# Side-chain changes in a minibinder against a Sulfolobaceae PIN domain protein

A tyrosine on a helix marked this site on the target, a PIN domain-containing protein from Sulfolobaceae. Nonpolar side chains lay beside its ring, with charged residues around them, and a 64-residue minibinder was modelled with both of its helices against this surface. All structures and binding effects described here were predicted by computation, not measured in a laboratory.

Target sequence: MSDSHYVDTNVILSLVEEDSNYEKAIRIRGIRNLVTGEITVLELNSFYSRKLKDEIKAKAATIYSLKFSNVRVAEVDWNRLLRKSEELSLRLQLKTLDILQIASATLIGVSQFLTFDKDILSKEELVKKYTGMEVNDLSK

Starting binder sequence: NRRERLLRKLKAAEEVLEETEEQIREERREGGNSPKARKEVAKLQRVAGVLQEHIRDLKAALAQ

Co-folded model of the target and the binder:
Amino acid sequence: MSDSHYVDTNVILSLVEEDSNYEKAIRIRGIRNLVTGEITVLELNSFYSRKLKDEIKAKAATIYSLKFSNVRVAEVDWNRLLRKSEELSLRLQLKTLDILQIASATLIGVSQFLTFDKDILSKEELVKKYTGMEVNDLSK
Amino acid sequence: NRRERLLRKLKAAEEVLEETEEQIREERREGGNSPKARKEVAKLQRVAGVLQEHIRDLKAALAQ
């Protein structure tokens, strides 16, 4: 597994929006190899289009958010993503979008999954068991 | 650290604007004057406009 850190959507949003998790989110500034998946682009587009109600502003906000957080988007084969997600869906006891995020990180081959999602954090032992990744909420 | 946060935001917006302008140049080079290429360039130009507005606002905030 690589030393890259996979960044969940909520970490990027906490950094950009400066919400209650901002002080933890800024810690990604000390990490050089930040990566995320195409599912994150979809989630950012969905978030900004609902908030801004403007296609162009939403696209600009998504691109800006990724650049501001210094997170690159890694592409994976979507057939492999769906098959990995099917496997993990039976094992991780998580919602569909959380499974897709974890499956993306697994296929990219990262060791660290950065998230503030309490459901994912509550299943960190299952994630470690079935993917080898550490779940990290940037507390330390 | 308000000033540092604003400067980071400004740097990111300027880099995205530069990347967007590069994408416009590549789209024109690859797609020529096709209707599809013209529509894509128009969308990218509007994205650039939003970024330019954001940059203007950040510079104004830094001047305070």

Each design was made from, and compared with, the baseline: the best design up to that point, initially the starting binder.

1. K9→G/V16→K changed two residues on binder helix 1. K9 had formed a salt bridge with target E18 and rested against target Y64 and F68, while V16 had touched target I63 and K67. Predicted affinity fell sharply, and the pair was dropped. No reliable bound arrangement emerged. Glycine probably gave up the lysine's contacts and loosened the helix, while the new lysine may have been repelled by target K67.

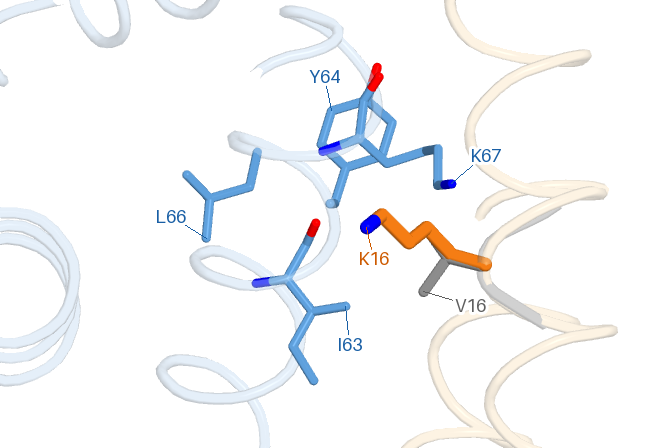
V16→K laid onto the baseline pose near target I63, Y64, L66 and K67, with the old side chain gray, the new one orange and target residues blue. These views use one predicted model apiece and draw its polar contacts as dashes; the discussion ignores those that don't recur across predictions.

2. E15→K/E19→I replaced two binder glutamates that met target K67, E15 through packing and E19 through a salt bridge. This was a far poorer predicted binder and was not kept. Its position on the target was uncertain, but removing both acids and adding a positive charge plausibly made the binder a poor match for that lysine.

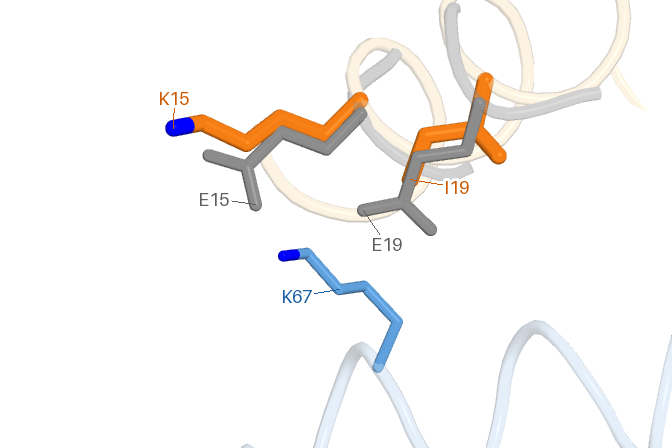
E15→K/E19→I beside target K67.

3. E19→Q/V47→F altered the binder's salt bridge partner for target K67 and a helix 2 valine that lay against target K59 and A60. The pair was expected to reduce affinity greatly, so the baseline stood. The binder could not be placed with confidence. Either the lost charge or an aromatic ring crowding the valine's space could have been responsible.

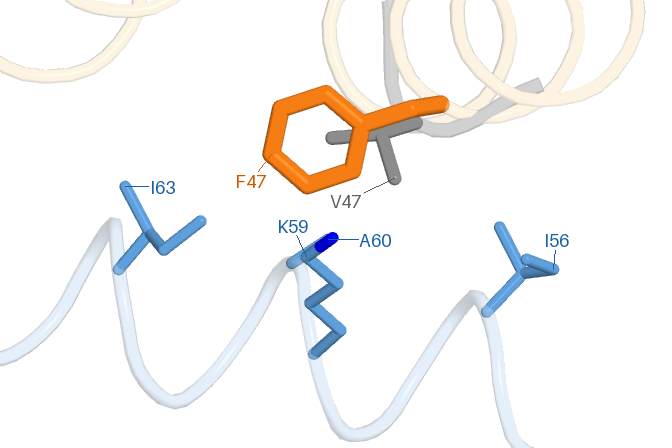
V47→F with target I56, K59, A60 and I63.

4. E15→Y/V16→I enlarged adjacent binder residues, both of which had touched target K67, with V16 also reaching target I63. Predicted affinity dropped steeply, and neither change was retained. No dependable complex was obtained. There may have been little room for extra bulk here, although the loss of a negative charge near target K67 was another possible cause.

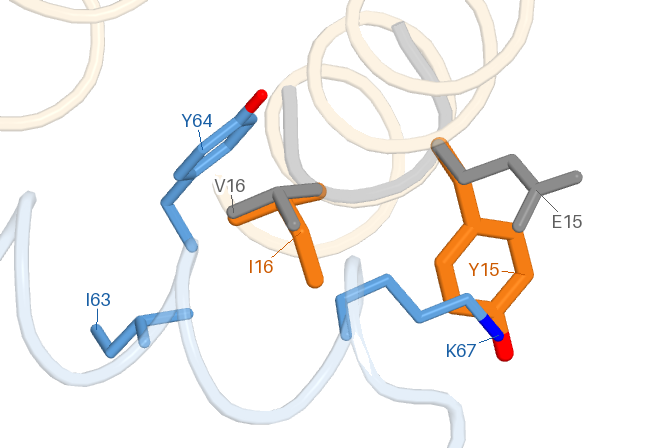
E15→Y/V16→I with target I63, Y64 and K67.

5. R5→L/V47→P changed one residue on each binder helix. R5 had paired with target E18 and leaned on target Y22, and V47 had covered target K59 and A60. The changes were expected to hurt badly and were discarded. The binding mode was unresolved. Proline, which lacks the backbone hydrogen-bond donor a helix uses, was a likely culprit, though its effect was not isolated.

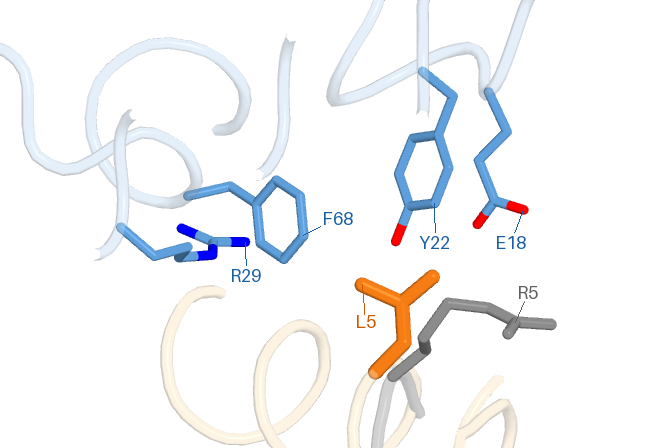
R5→L near target E18, Y22, R29 and F68.

6. Q23→M replaced a glutamine on binder helix 1 that had no consistent contact with the target. Predicted affinity fell, and the baseline kept its glutamine. Methionine made no lasting contact either, so the interface offered no explanation.

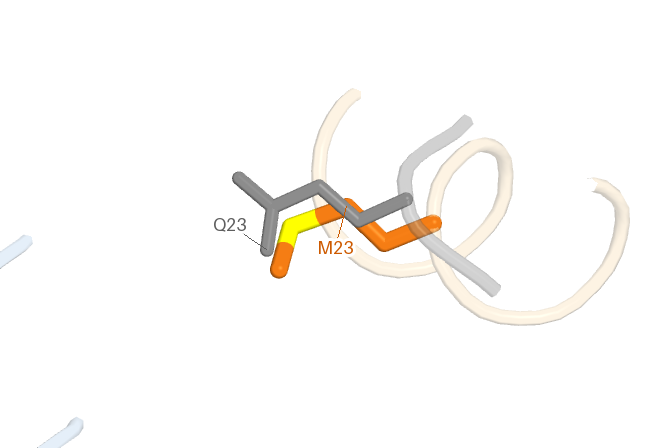
Q23→M, with no target residue near enough to draw.

7. A12→M/V16→E changed binder residues a helical turn apart. A12 had nestled against target Y64, K67 and F68, and V16 against target I63 and K67. The result was a much poorer predicted binder and was set aside. It had no convincing bound position. Methionine may have overfilled the alanine's niche, or glutamate may have been costly to bury beside target I63.

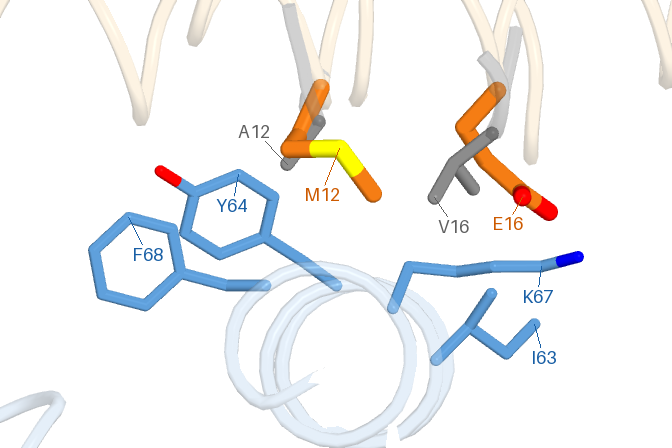
A12→M/V16→E facing target I63, Y64, K67 and F68.

8. R8→Y/K9→Y put aromatic rings in place of two basic binder residues. R8 had sat near the like charge of target R29, while K9 had contacted target E18, Y64 and F68. A large fall in predicted affinity left the baseline in place. New contacts could not be assigned reliably. Any relief of repulsion was perhaps outweighed by the bulk of the rings or the loss of the lysine's contacts.

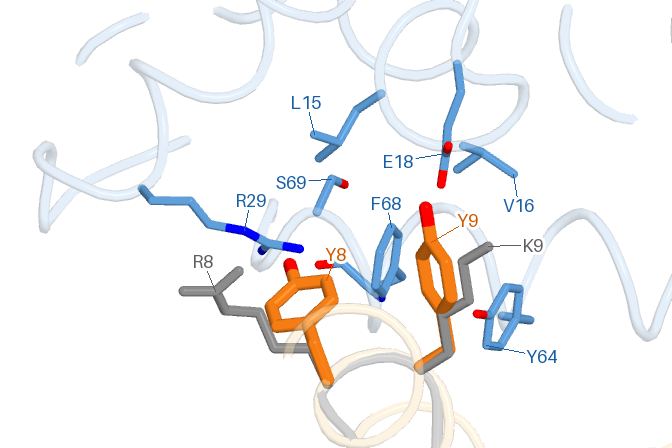
R8→Y/K9→Y laid onto the baseline pose, near target residues including E18, R29, Y64 and F68.

9. R8→M/K9→N made the same binder positions neutral without adding rings, again removing the arginine near target R29 and the lysine that reached target E18, Y64 and F68. This pair was also expected to reduce affinity severely and was rejected. The complex was poorly defined. Asparagine, short and polar, probably could not lie along the target's aromatic rings as the lysine's hydrocarbon stem had, though methionine may have contributed too.

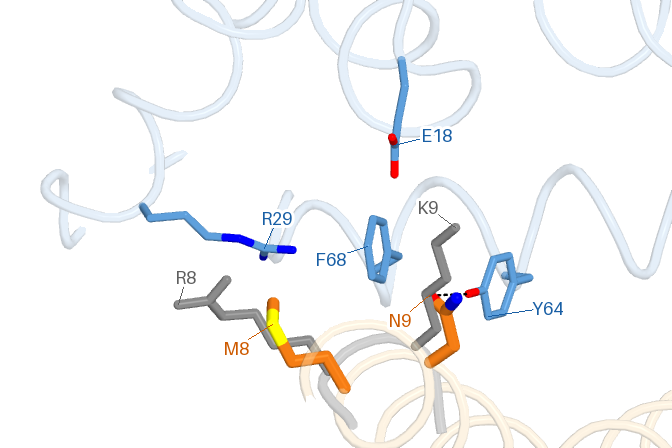
R8→M/K9→N with target E18, R29, Y64 and F68.

10. K9→L/E15→D exchanged the binder lysine at target E18, Y64 and F68 for a branched nonpolar residue and shortened the acid that lay along target K67. Predicted affinity fell far below that of the baseline, which was retained. No trustworthy placement was found, and both side chains may have lacked the necessary reach. Glycine, tyrosine, asparagine and leucine had all fared poorly at binder position 9, but always alongside a second change.

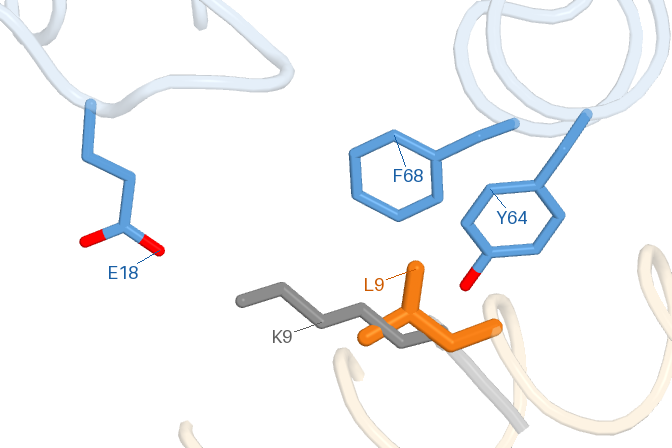
K9→L beside target E18, Y64 and F68.

11. R46→F/H54→I made binder helix 2 more hydrophobic. R46 had rested on target I56, and H54 had only grazed target Y64. The combination was expected to hurt substantially and went no further. With the bound geometry uncertain, one possible reading was that a rigid phenyl ring suited the surface around target I56 less well than a flexible arginine.

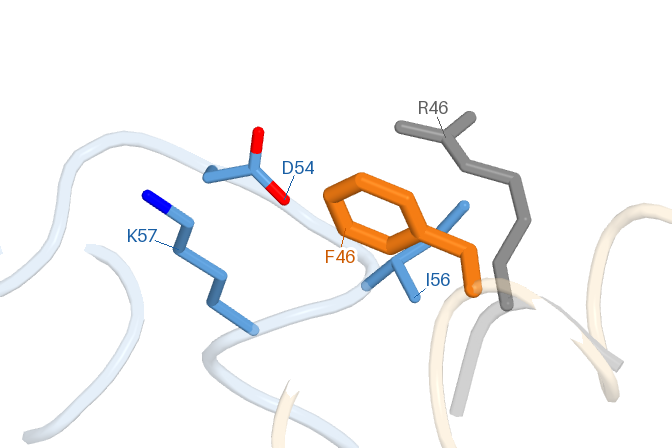
R46→F near target D54, I56 and K57.

12. E40→D shortened an acid on binder helix 2 that had brushed target K59. Predicted affinity was essentially unchanged, and the baseline kept E40. Aspartate made no persistent target contact, suggesting that the original one had contributed little.

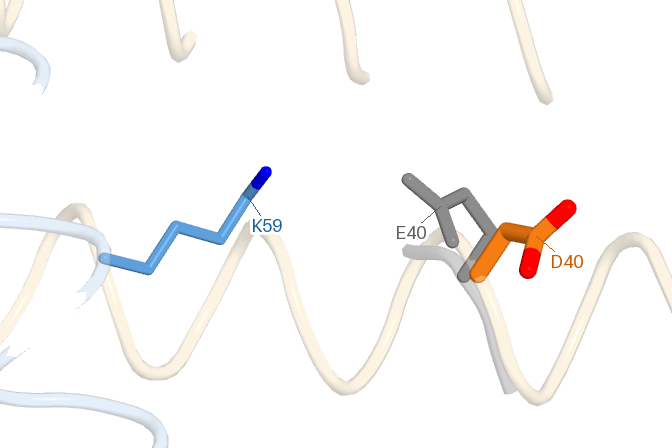
E40→D near target K59.

13. K43→M/R46→F removed two positive charges from binder helix 2. Both residues had lain against target I56, and K43 had also formed a salt bridge with target E55. The design was a far poorer predicted binder and was not adopted. It lacked a well-defined pose. The lost charge pairing could have mattered, as could the phenylalanine shared with design 11.

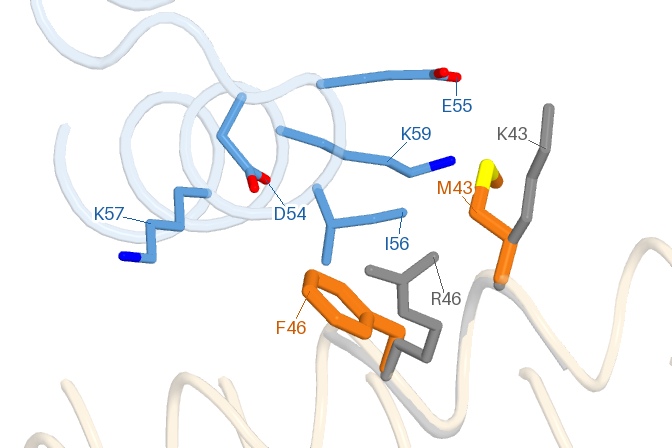
K43→M/R46→F laid onto the baseline pose, with target D54, E55, I56, K57 and K59.

14. Q23→M/L51→H changed a residue on each binder helix, neither of which had been in regular contact with the target. Predicted affinity rose greatly, and this design became the baseline. Binder H51 now sat against target A60, while M23 still had no steady partner. Because Q23→M alone had been unfavorable, histidine was the likely source of the gain, perhaps because its flat, partly polar ring fitted against the target helix where leucine had not.

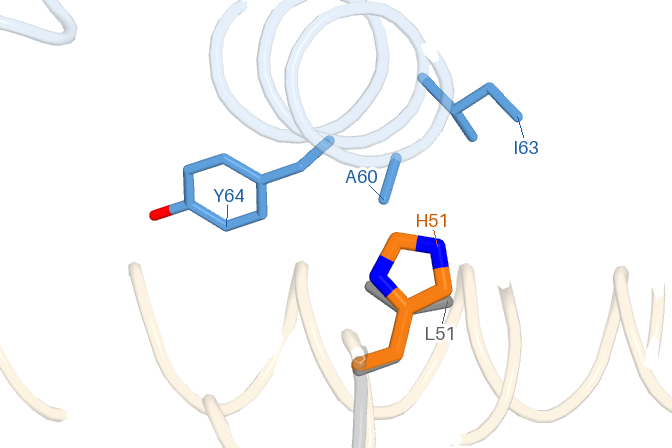
L51→H with target A60, I63 and Y64.

15. R5→I/R8→E replaced the binder arginine paired with target E18 and the one close to target R29. The pair was expected to enhance affinity, and both changes were carried forward. Binder E8 formed a salt bridge with target R29, whereas I5 only skimmed target Y22 and F68. Salt bridges also appeared from binder R2 to target E18 and from binder E15 to target K67. Turning repulsion into attraction at target R29 was a plausible explanation, although neither change was tested alone.

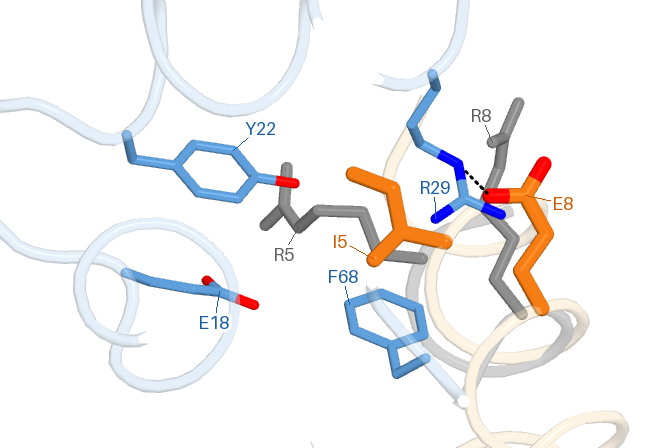
R5→I/R8→E with target E18, Y22, R29 and F68.

16. H51→L restored leucine where the binder histidine had met target A60. This single change was expected to hurt greatly, so H51 stayed. Leucine again made no sustained contact with the target. The comparison isolated position 51 and supported the inference that the histidine helped seat helix 2.

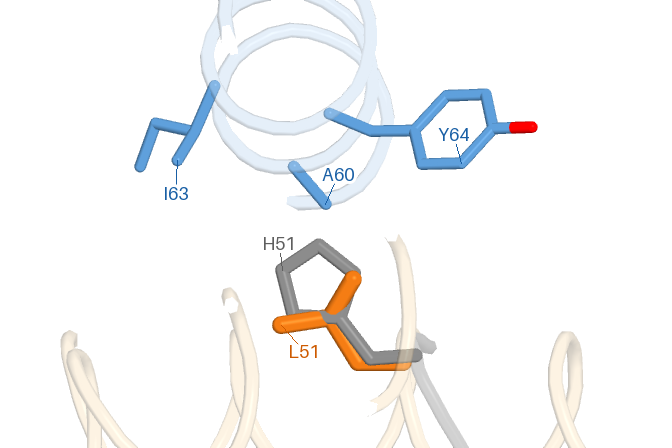
H51→L with target A60, I63 and Y64.

17. V16→A trimmed the binder valine that had touched target I63 and K67. It gave a better predicted binder, which became the baseline. A16 lay against target I63 and Y64, binder E19 gained packing against target I63 and K67, and binder M23 reached target I63. Meanwhile, the salt bridges from binder R2 and K9 to target E18 were lost, as was that from binder E15 to target K67. The smaller side chain probably let helix 1 settle more snugly, a reading consistent with the poor results of the pairs containing lysine, isoleucine or glutamate here.

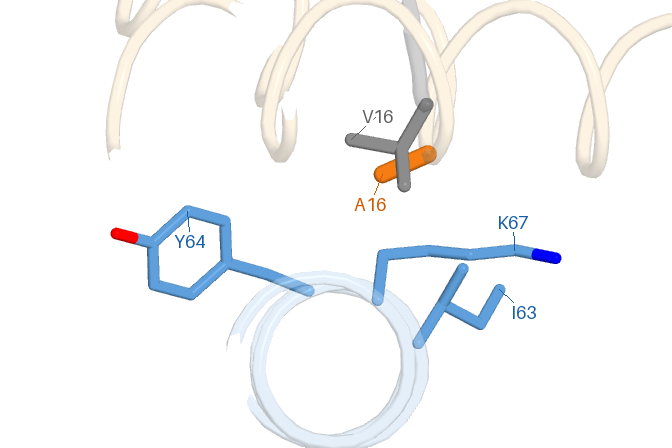
V16→A facing target I63, Y64 and K67.

18. Q52→R added a positive charge on binder helix 2, where glutamine had made no regular target contact. Predicted affinity stayed about level, and the change was not kept. Arginine likewise found no stable partner, so this position probably lay outside the working interface.

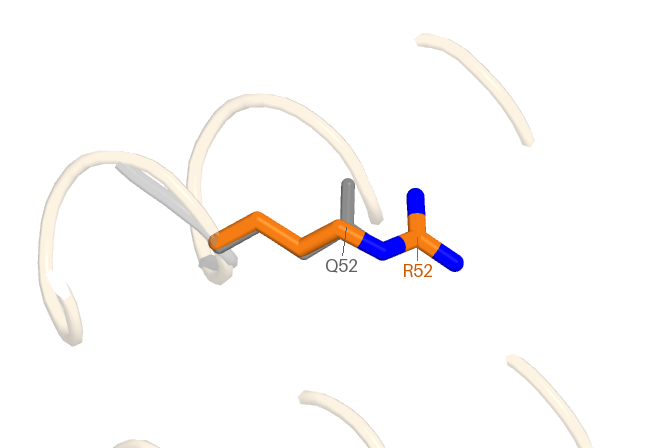
Q52→R, with no target residue close enough to show.

19. H54→M replaced a binder histidine that, in this baseline, rested against target Y64. The change was expected neither to help nor to hurt appreciably, and H54 remained. Methionine kept the contact with target Y64, while binder H51 gained a hydrogen bond to the backbone of target A60 and packing against target I63. Either side chain apparently covered the tyrosine adequately, and it was unclear why the added contacts brought no gain.

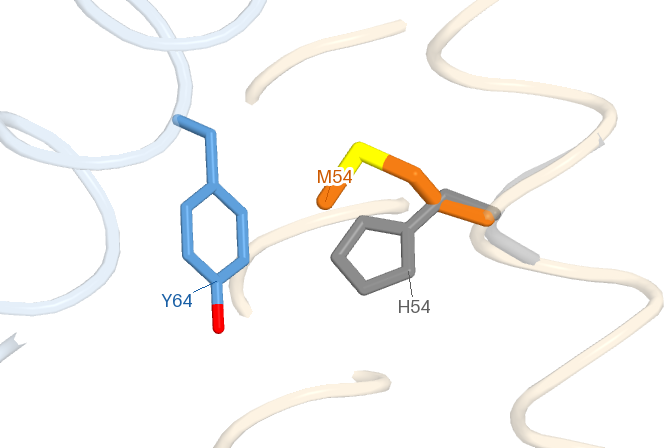
H54→M beside target Y64.

The best design overall was design 17, which carried R5→I/R8→E/V16→A/Q23→M/L51→H. It was a far better predicted binder than the start, and its interface was modelled with confidence.

Final binder sequence: NRREILLEKLKAAEEALEETEEMIREERREGGNSPKARKEVAKLQRVAGVHQEHIRDLKAALAQ

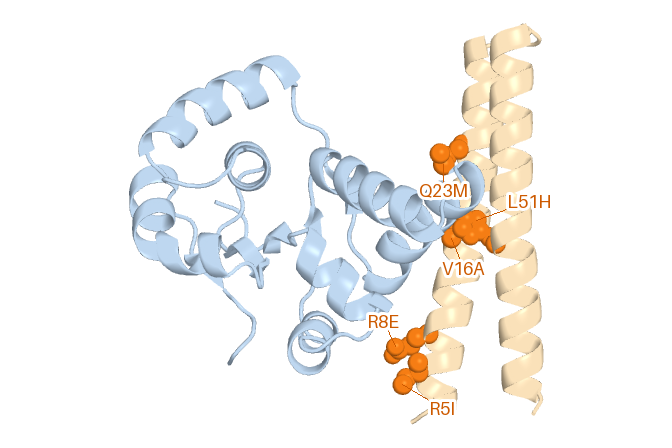
The whole final complex, with the target pale blue, the binder pale orange and side chains that differ from the start shown as orange spheres.

On binder helix 1, the predictions favored small residues facing the target's I63, Y64, K67 and F68 patch. Alanines at 12, 13 and 16 filled this role, with direct evidence for small size at 16. Longer binder side chains surrounded them: K9 along target F68, an acid at 8 opposite target R29, and E15 and E19 at target K67. Binder M23 touched target I63 in the final model, but had shown no benefit of its own.

On binder helix 2, the clearest predicted preference was for histidine over leucine at 51, against target A60. The compact binder valines V47 and V50 shared that surface, binder L44 met target K59, and binder K43 and R46 covered target I56, with K43 also pairing with target E55. Binder position 54 accepted histidine or methionine against target Y64, and the changes at 40 and 52 made little difference.

The predictions argued against extra bulk at binder positions 12, 16 and 47, proline within helix 2, replacing K9, and removing the acids facing target K67 or the basic residues around target E55 and I56. Most of these cautions rested on paired changes, so they applied more firmly to the combinations than to any single residue.